# Shaping a nanobody against an integron gene cassette protein

A surface that mixes carboxylates with hydrophobic side chains poses a chemical problem: covering the greasy parts also takes water away from the charges, which then need other partners. Here that surface belongs to a bacterial integron gene cassette protein, and the binder is a nanobody. All structures and outcomes below are model predictions, and experiments might disagree.

Target sequence: MFQLNVSDLLASYPGDSRELAFEGEVIPGYYPDITFTSPLDFTVKLIALDDGVEVVFESLQTEVQYEGNTHTISLSNVPRTFKELYDPIAPDDIKFIEKGNIDMKEILYEEILMAIL

Starting nanobody: QVQLQESGGGLVQAGGSLRLSCAASGNIFRIYYMGWYRQAPGKERELVASILLNIFTKYADSVKGRFTISRDNAKNTVYLQMNSLKPEDTAVYYCAALARIYDSDGSTTVKNTQYWGQGTQVTVSS

Modelled complex:
């Protein structure tokens, strides 16, 4: 599960950061139909903002099968934003912190799909 | 620079249908989000429908089951099919898009830029 508690980071100074590394396979069944054919390995830098957290995928490496084709995914320095306060008209690429937690699974699938399409 | 051009608005009787179109043009590489918003006089702008990555659709509760968003990536065009229209749907409808801007070396930039069309009027008479 790719949920992270960021309460301590939110309470710190803007610009404070943490770096995390992840190894693993994303479980099939998240929409859309992506099948991982190699481990999903990635590193992230979490950066405190005044009103949220920036998640920067410093590296993301995997291989997936989608619609009968194999795609090699290699991304670097891709930023994603989580805001503390919900905004119902924010663009869908802006995500929201819930009870001090961020969910990275959704943005991971979005970035993989964006790299394929 | 992305330019968005809406079309398909107009006057229609309650219960009728309209199809809005929004065509995107410009020197950007990837438009990954397109959506329709509306603003009635004296009200705040609200999301009507959106599509992310041609896959994830979202609808305001007030239009679910009546409106359908779709996208033609080859034409960089998003459509809003509006059925069973009600006087409450009367508003200026705006197209919005999010695009990624690539650096000269082809890497993804930090900036996701949101673009808006100029709007198209939809008026539903009773």
């Amino acid at each position: 599960m790719f949920q992270l508690n960021v309460s301590d980071l939110l309470a710190s100074y803007p610009g404070d950061s943490r770096e995390l590394a992840f190894e693993g396979e994303v479980i099939p069944g998240y929409y859309p139909d992506i099948t991982f054919t190699s481990p999903l390995d990635f590193t992230v830098k979490l950066i405190a903002l005044d009103d949220g957290v920036e998640v920067v995928f410093e590296s993301l490496q995997t291989e997936v099968q989608y619609e009968g084709n194999t795609h090699t995914i290699s991304l670097s320095n891709v930023p994603r934003t989580f805001k503390e306060l919900y905004d119902p008209i924010a663009p869908d690429d802006i995500k929201f912190i819930e009870k001090g937690n961020i969910d990275m699974k959704e943005i991971l699938y979005e970035e993989i799909l964006m790299a394929i399409l | 620079q992305v330019q968005l051009q809406e079309s398909g608005g107009g006057l229609v009787q309650a219960g009728g249908s309209l199809r809005l179109s929004c065509a995107a043009s410009g020197n950007i590489f990837r438009i990954y989000y397109m959506g329709w918003y509306r603003q009635a006089p004296g009200k705040e702008r609200e999301l009507v429908a959106s599509i992310l990555l041609n896959i994830f659709t979202k609808y305001a509760d007030s239009v679910k089951g009546r409106f359908t968003i779709s996208r033609d990536n080859a034409k960089n065009t998003v459509y809003l099919q509006m059925n069973s229209l009600k006087p409450e749907d009367t508003a200026v409808y705006y197209c919005a898009a999010l695009a990624r801007i690539y650096d000269s070396d082809g890497s993804t930039t930090v900036k996701n830029t949101q673009y808006w069309g100029q709007g198209t009027q939809v008026t539903v008479s009773s």

Numbering is sequential along each chain, not an antibody scheme. Every mutation is in the binder, and each round is compared with the baseline, the best design so far.

## The CDRs

Round 1 combines Y33->R in CDR1, L53->F in CDR2 and T113->I in CDR3. The starting design has no reliable pose, so the old residues have no assignable contacts. The score is essentially unchanged. The variant cannot be placed reliably either, and the baseline stays.

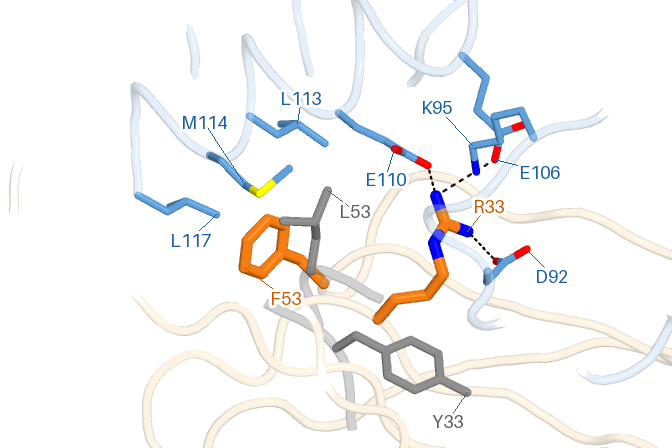
L53->F and Y33->R near target D92, E110 and L113, with old side chains gray, new ones orange and target residues blue. Dashes in these pictures mark polar contacts in a single prediction; the description keeps to bonds found in a majority of the models.

Round 2 tries R100->M in CDR3, again with no known contacts to start from. The result is a predicted loss. The pose remains uncertain, leaving no structural explanation.

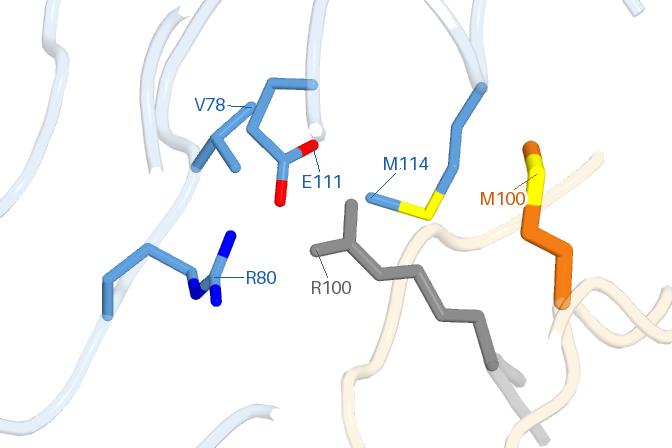
R100->M with target V78, R80, E111 and M114.

Round 3 makes L98->R, another CDR3 position whose partners are undefined. This is expected to enhance affinity greatly, and it becomes the baseline. R98 lies against target P91 and D93 and forms a salt bridge with D93. Arginine probably suits the spot because its carbon stem can cover proline while its tip pairs with aspartate.

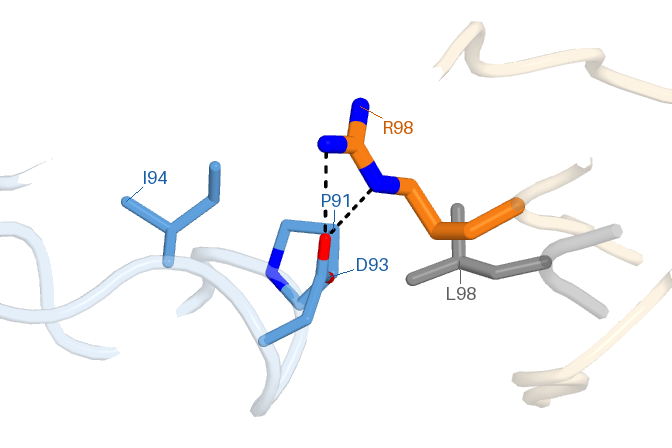
L98->R with target P91, D93 and I94.

## CDR2 and its surroundings

Round 4 tests L52->F, where leucine rests against target D92. The modelled interface deteriorates. F52 instead meets target E110, L113 and M114. Binder Y33 trades target P91 for D93 and E110, and binder Y37 loses its hydrogen bond to the target I89 backbone. In this background, the ring seems to be accommodated at its neighbors' expense.

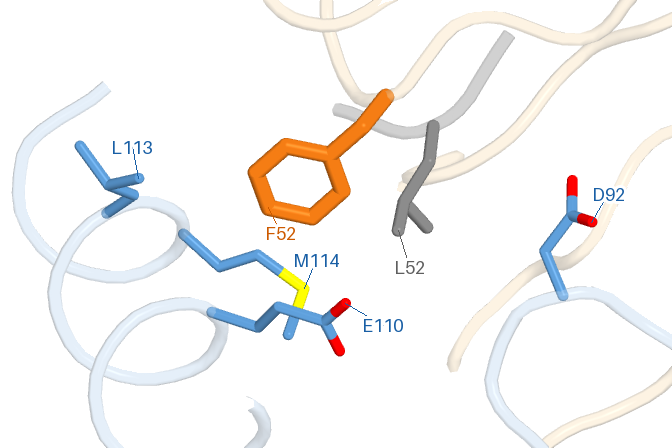
L52->F with target D92, E110, L113 and M114.

Round 5 introduces K58->R, replacing a lysine that forms a salt bridge with target D92. The mutation is predicted to strengthen binding and is kept. R58 retains the bridge and adds hydrogen bonds to the target backbone at P88 and A90. The charge is the same, so the likely advantage is guanidinium's ability to donate several hydrogen bonds at once.

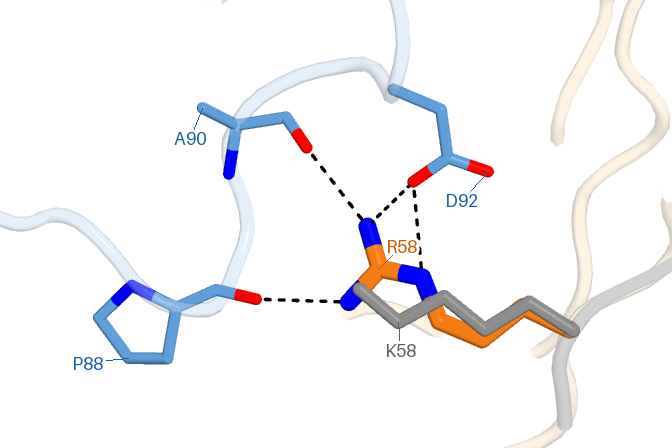
K58->R with target P88, A90 and D92.

Round 6 makes F56->Y, at a ring that touches target Y109 and L113. The variant is inferior by the score. Y56 keeps both contacts and adds a hydrogen bond to Y109, so the contacts do not explain the loss.

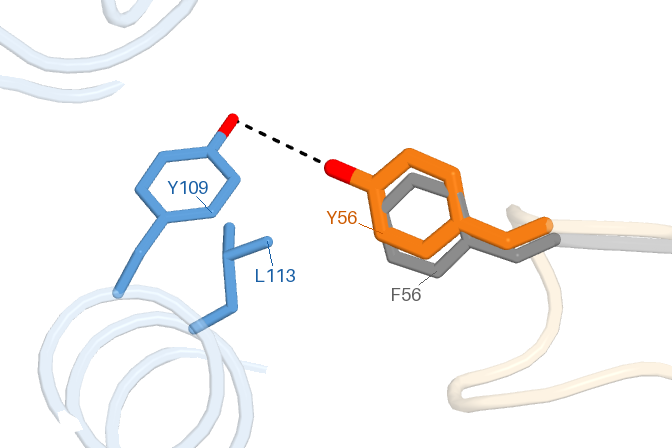
F56->Y with target Y109 and L113.

Round 7 combines L52->F with T109->N and T113->I in CDR3. L52 sits against target D92, while neither threonine has a lasting target contact. Together they give a predicted gain, and all three carry forward. F52 now spans target D92, D93 and E110, although binder I55 loses target L117 and binder F56 loses target Y109. Binder N109 and I113 make no consistent contact.

The ring sits differently than in round 4, but R58 and both CDR3 mutations also separate the two variants, so no single mutation can take the credit.

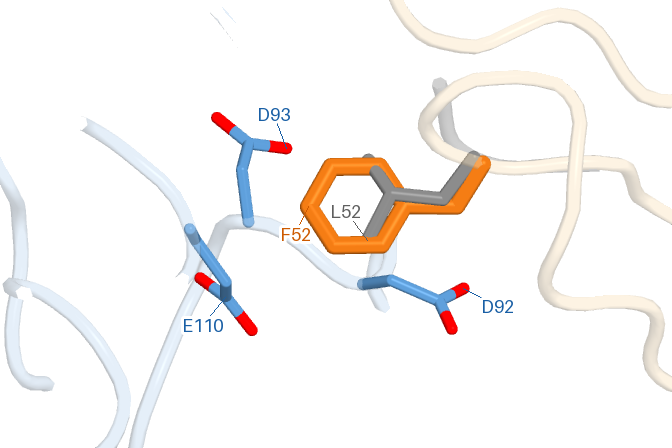
L52->F with target D92, D93 and E110.

## Facing the acidic loop and the helix

Round 8 tries Y33->R alone, removing a ring that covers target P91 and D92. This is expected to reduce affinity sharply. R33 forms salt bridges with target D92 and E110 but comes close to the positive target K95. The pose shifts: binder Y37 and L47 lose target I89, and F52 loses D92. The new ion pairs apparently cannot repay the repulsion and lost packing.

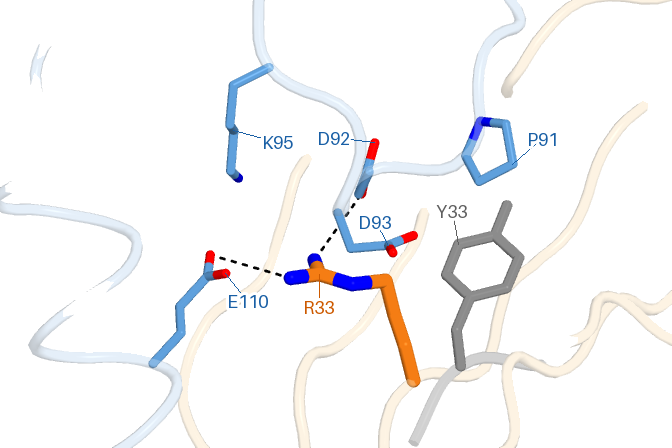
Y33->R with target P91, D92, D93, K95 and E110.

Round 9 makes F56->W, where phenylalanine now touches only target L113. A large predicted loss follows. W56 leaves L113 for target E106 and Y109 and hydrogen bonds to E110. Binder L53 also loses L113, and binder R30 loses its bond to the target M114 backbone. With both tyrosine and tryptophan faring worse, this position may prefer a smaller, wholly nonpolar ring.

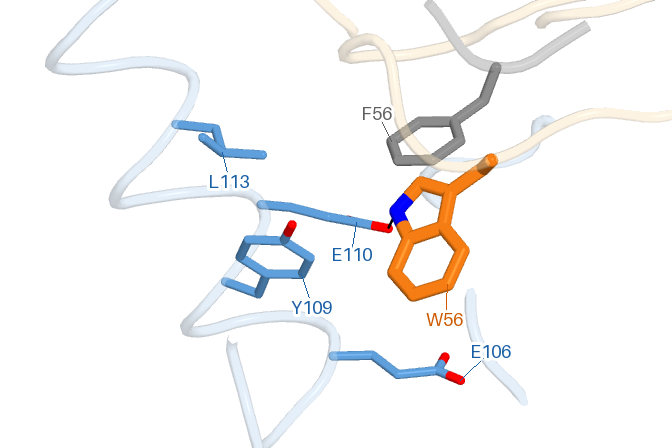
F56->W with target E106, Y109, E110 and L113.

Round 10 tests N112->S in CDR3, where asparagine hydrogen bonds to the target P79 backbone. The mutation is predicted to weaken binding. S112 only grazes target D93, and is probably too short to reach the backbone partner.

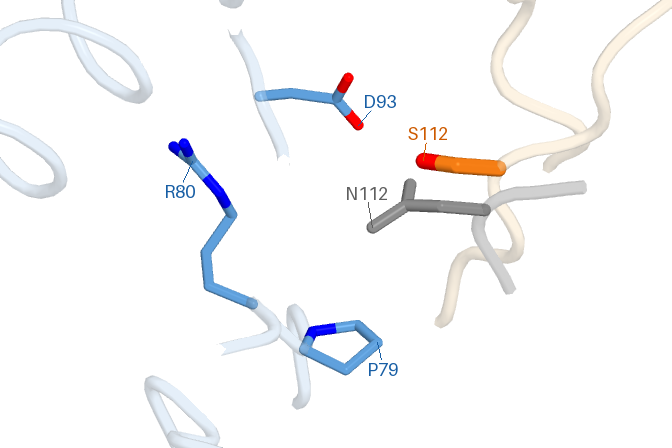
N112->S with target P79, R80 and D93.

Round 11 makes F52->I, replacing the ring that spans target D92, D93 and E110. By the score, this is far inferior. No dependable pose emerges, so any reason is tentative, but a branched aliphatic chain may not substitute for a broad, flat face.

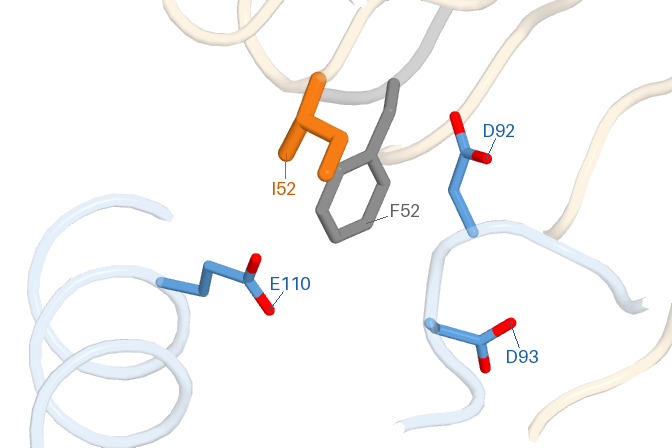
F52->I with target D92, D93 and E110.

Round 12 applies R98->L, giving up an arginine that contacts target P91 and pairs with D93. The modelled interface deteriorates badly. L98 keeps only P91. Elsewhere, binder R30, Y33 and V110 lose contacts with target M114, D92 and P79, respectively. Together with round 3, this suggests that the D93 salt bridge helps position the whole nanobody.

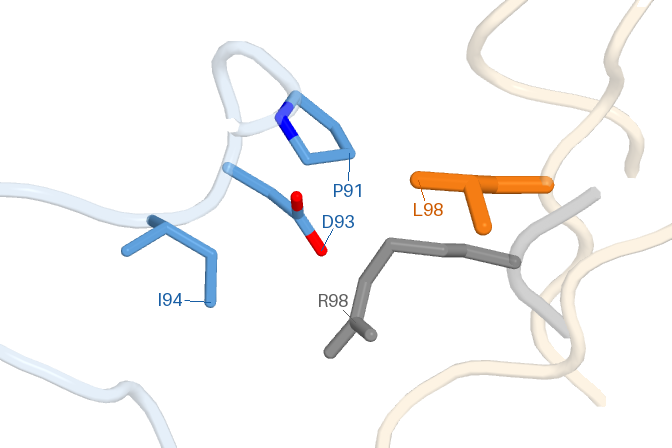
R98->L with target P91, D93 and I94.

## Across the binding face

Round 13 combines Y32->W in CDR1 with R58->N and N112->P. Y32 hydrogen bonds to target D93 and touches M114, R58 holds target P88, A90 and D92, and N112 bonds to the target P79 backbone. The set is predicted to weaken binding substantially.

In a shifted pose, W32 lies against target R80, E110, E111 and M114, N58 has no stable partner, and P112 touches target D93. Some new CDR3 contacts appear, but the framework loses target I89. All three original residues lose their polar bonds, and the blame cannot be divided among them.

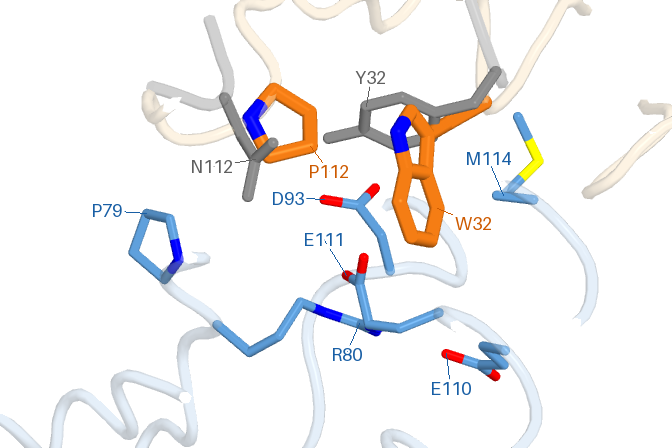
Y32->W and N112->P with target P79, R80, D93, E110, E111 and M114.

Round 14 tries R100->H, where arginine pairs with target E111 and leans on M114. The outcome is a large predicted loss, and the variant has no trustworthy pose. Histidine is shorter and mostly neutral. Since methionine also fared worse in round 2, a long, positive side chain is probably what matters.

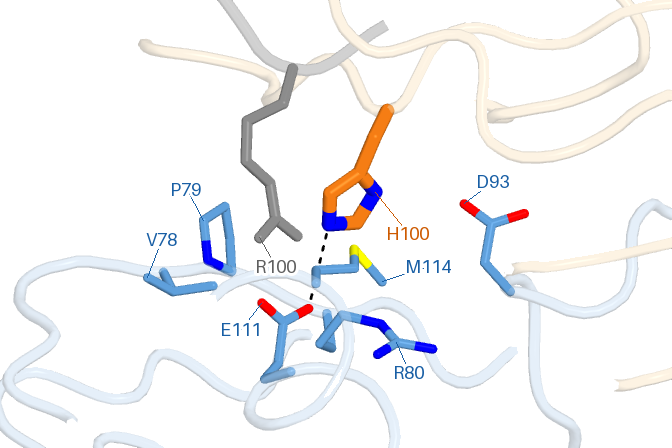
R100->H with target P79, R80, E111 and M114.

Round 15 makes S50->N in CDR2, where serine just brushes target D92. Predicted binding is about the same, so serine stays. N50 hydrogen bonds to D92, and binder I55 and T108 pick up target L117 and N77, while binder Y33 loses D92. These changes may simply offset one another.

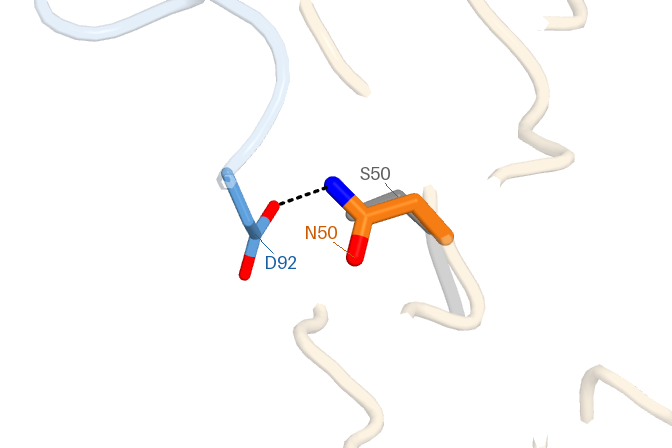
S50->N with target D92.

Round 16 tests F52->S, again removing the ring from target D92, D93 and E110. Affinity is expected to drop steeply. The model cannot settle on a pose. As with isoleucine, the result suggests that this background depends on the ring's broad surface.

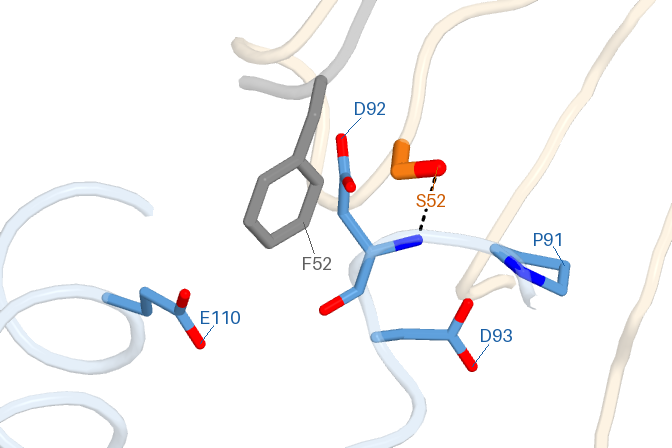
F52->S with target P91, D92, D93 and E110.

Round 17 combines S50->Q, R98->S and Q114->N. S50 grazes target D92, R98 contacts target P91 and bridges to D93, and Q114 in CDR3 lightly touches P91. The variant is much inferior by the score and lacks a reliable pose. Round 12 makes the loss of R98 a plausible cause, though the other mutations may contribute.

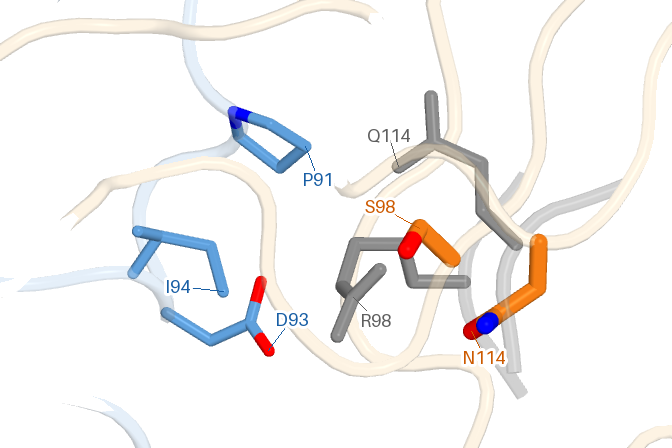
R98->S and Q114->N with target P91, D93 and I94, with the variant laid onto the earlier design's pose.

## The whole interface

The best design is that of round 7, carrying L52->F, K58->R, L98->R, T109->N and T113->I. It has a confidently modelled interface and a large predicted gain over the start.

Final nanobody: QVQLQESGGGLVQAGGSLRLSCAASGNIFRIYYMGWYRQAPGKERELVASIFLNIFTRYADSVKGRFTISRDNAKNTVYLQMNSLKPEDTAVYYCAARARIYDSDGSTNVKNIQYWGQGTQVTVSS

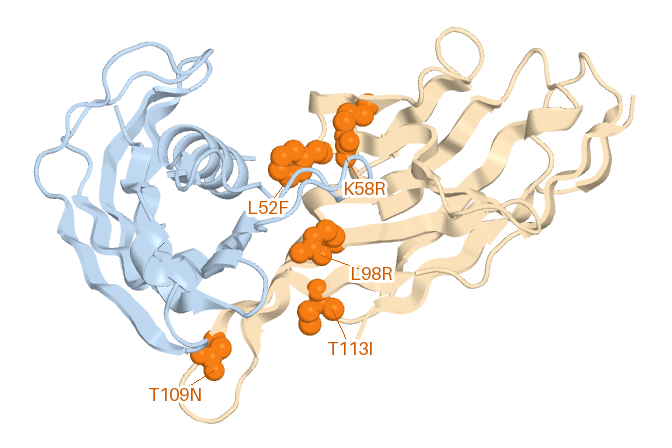
The final complex, with the target pale blue, the binder pale orange and side chains that differ from the start as orange spheres.

The predictions favor arginines matched to particular acids: binder R98 to target D93, R58 to target D92 and the nearby backbone, and R100 to target E111. Around them, they favor rings, with binder Y33 over target P91 and D92, and F52 across target D92, D93 and E110.

Hydrophobic contacts complete the modelled site. Binder L53 and F56 cover target L113, framework Y37 and L47 hold target I89, and binder V110 meets the target strand from N77 to P79. Binder N112 and R30 supply hydrogen bonds to the target backbone, and Y32 supplies one to target D93.

The models disfavor replacing those three arginines with neutral residues, putting positive charge at binder position 33 near target K95, enlarging F56, or shrinking F52 or N112. On this target, a new hydrogen bond or salt bridge looks useful only when the surrounding contacts survive, and even then it does not guarantee a predicted gain.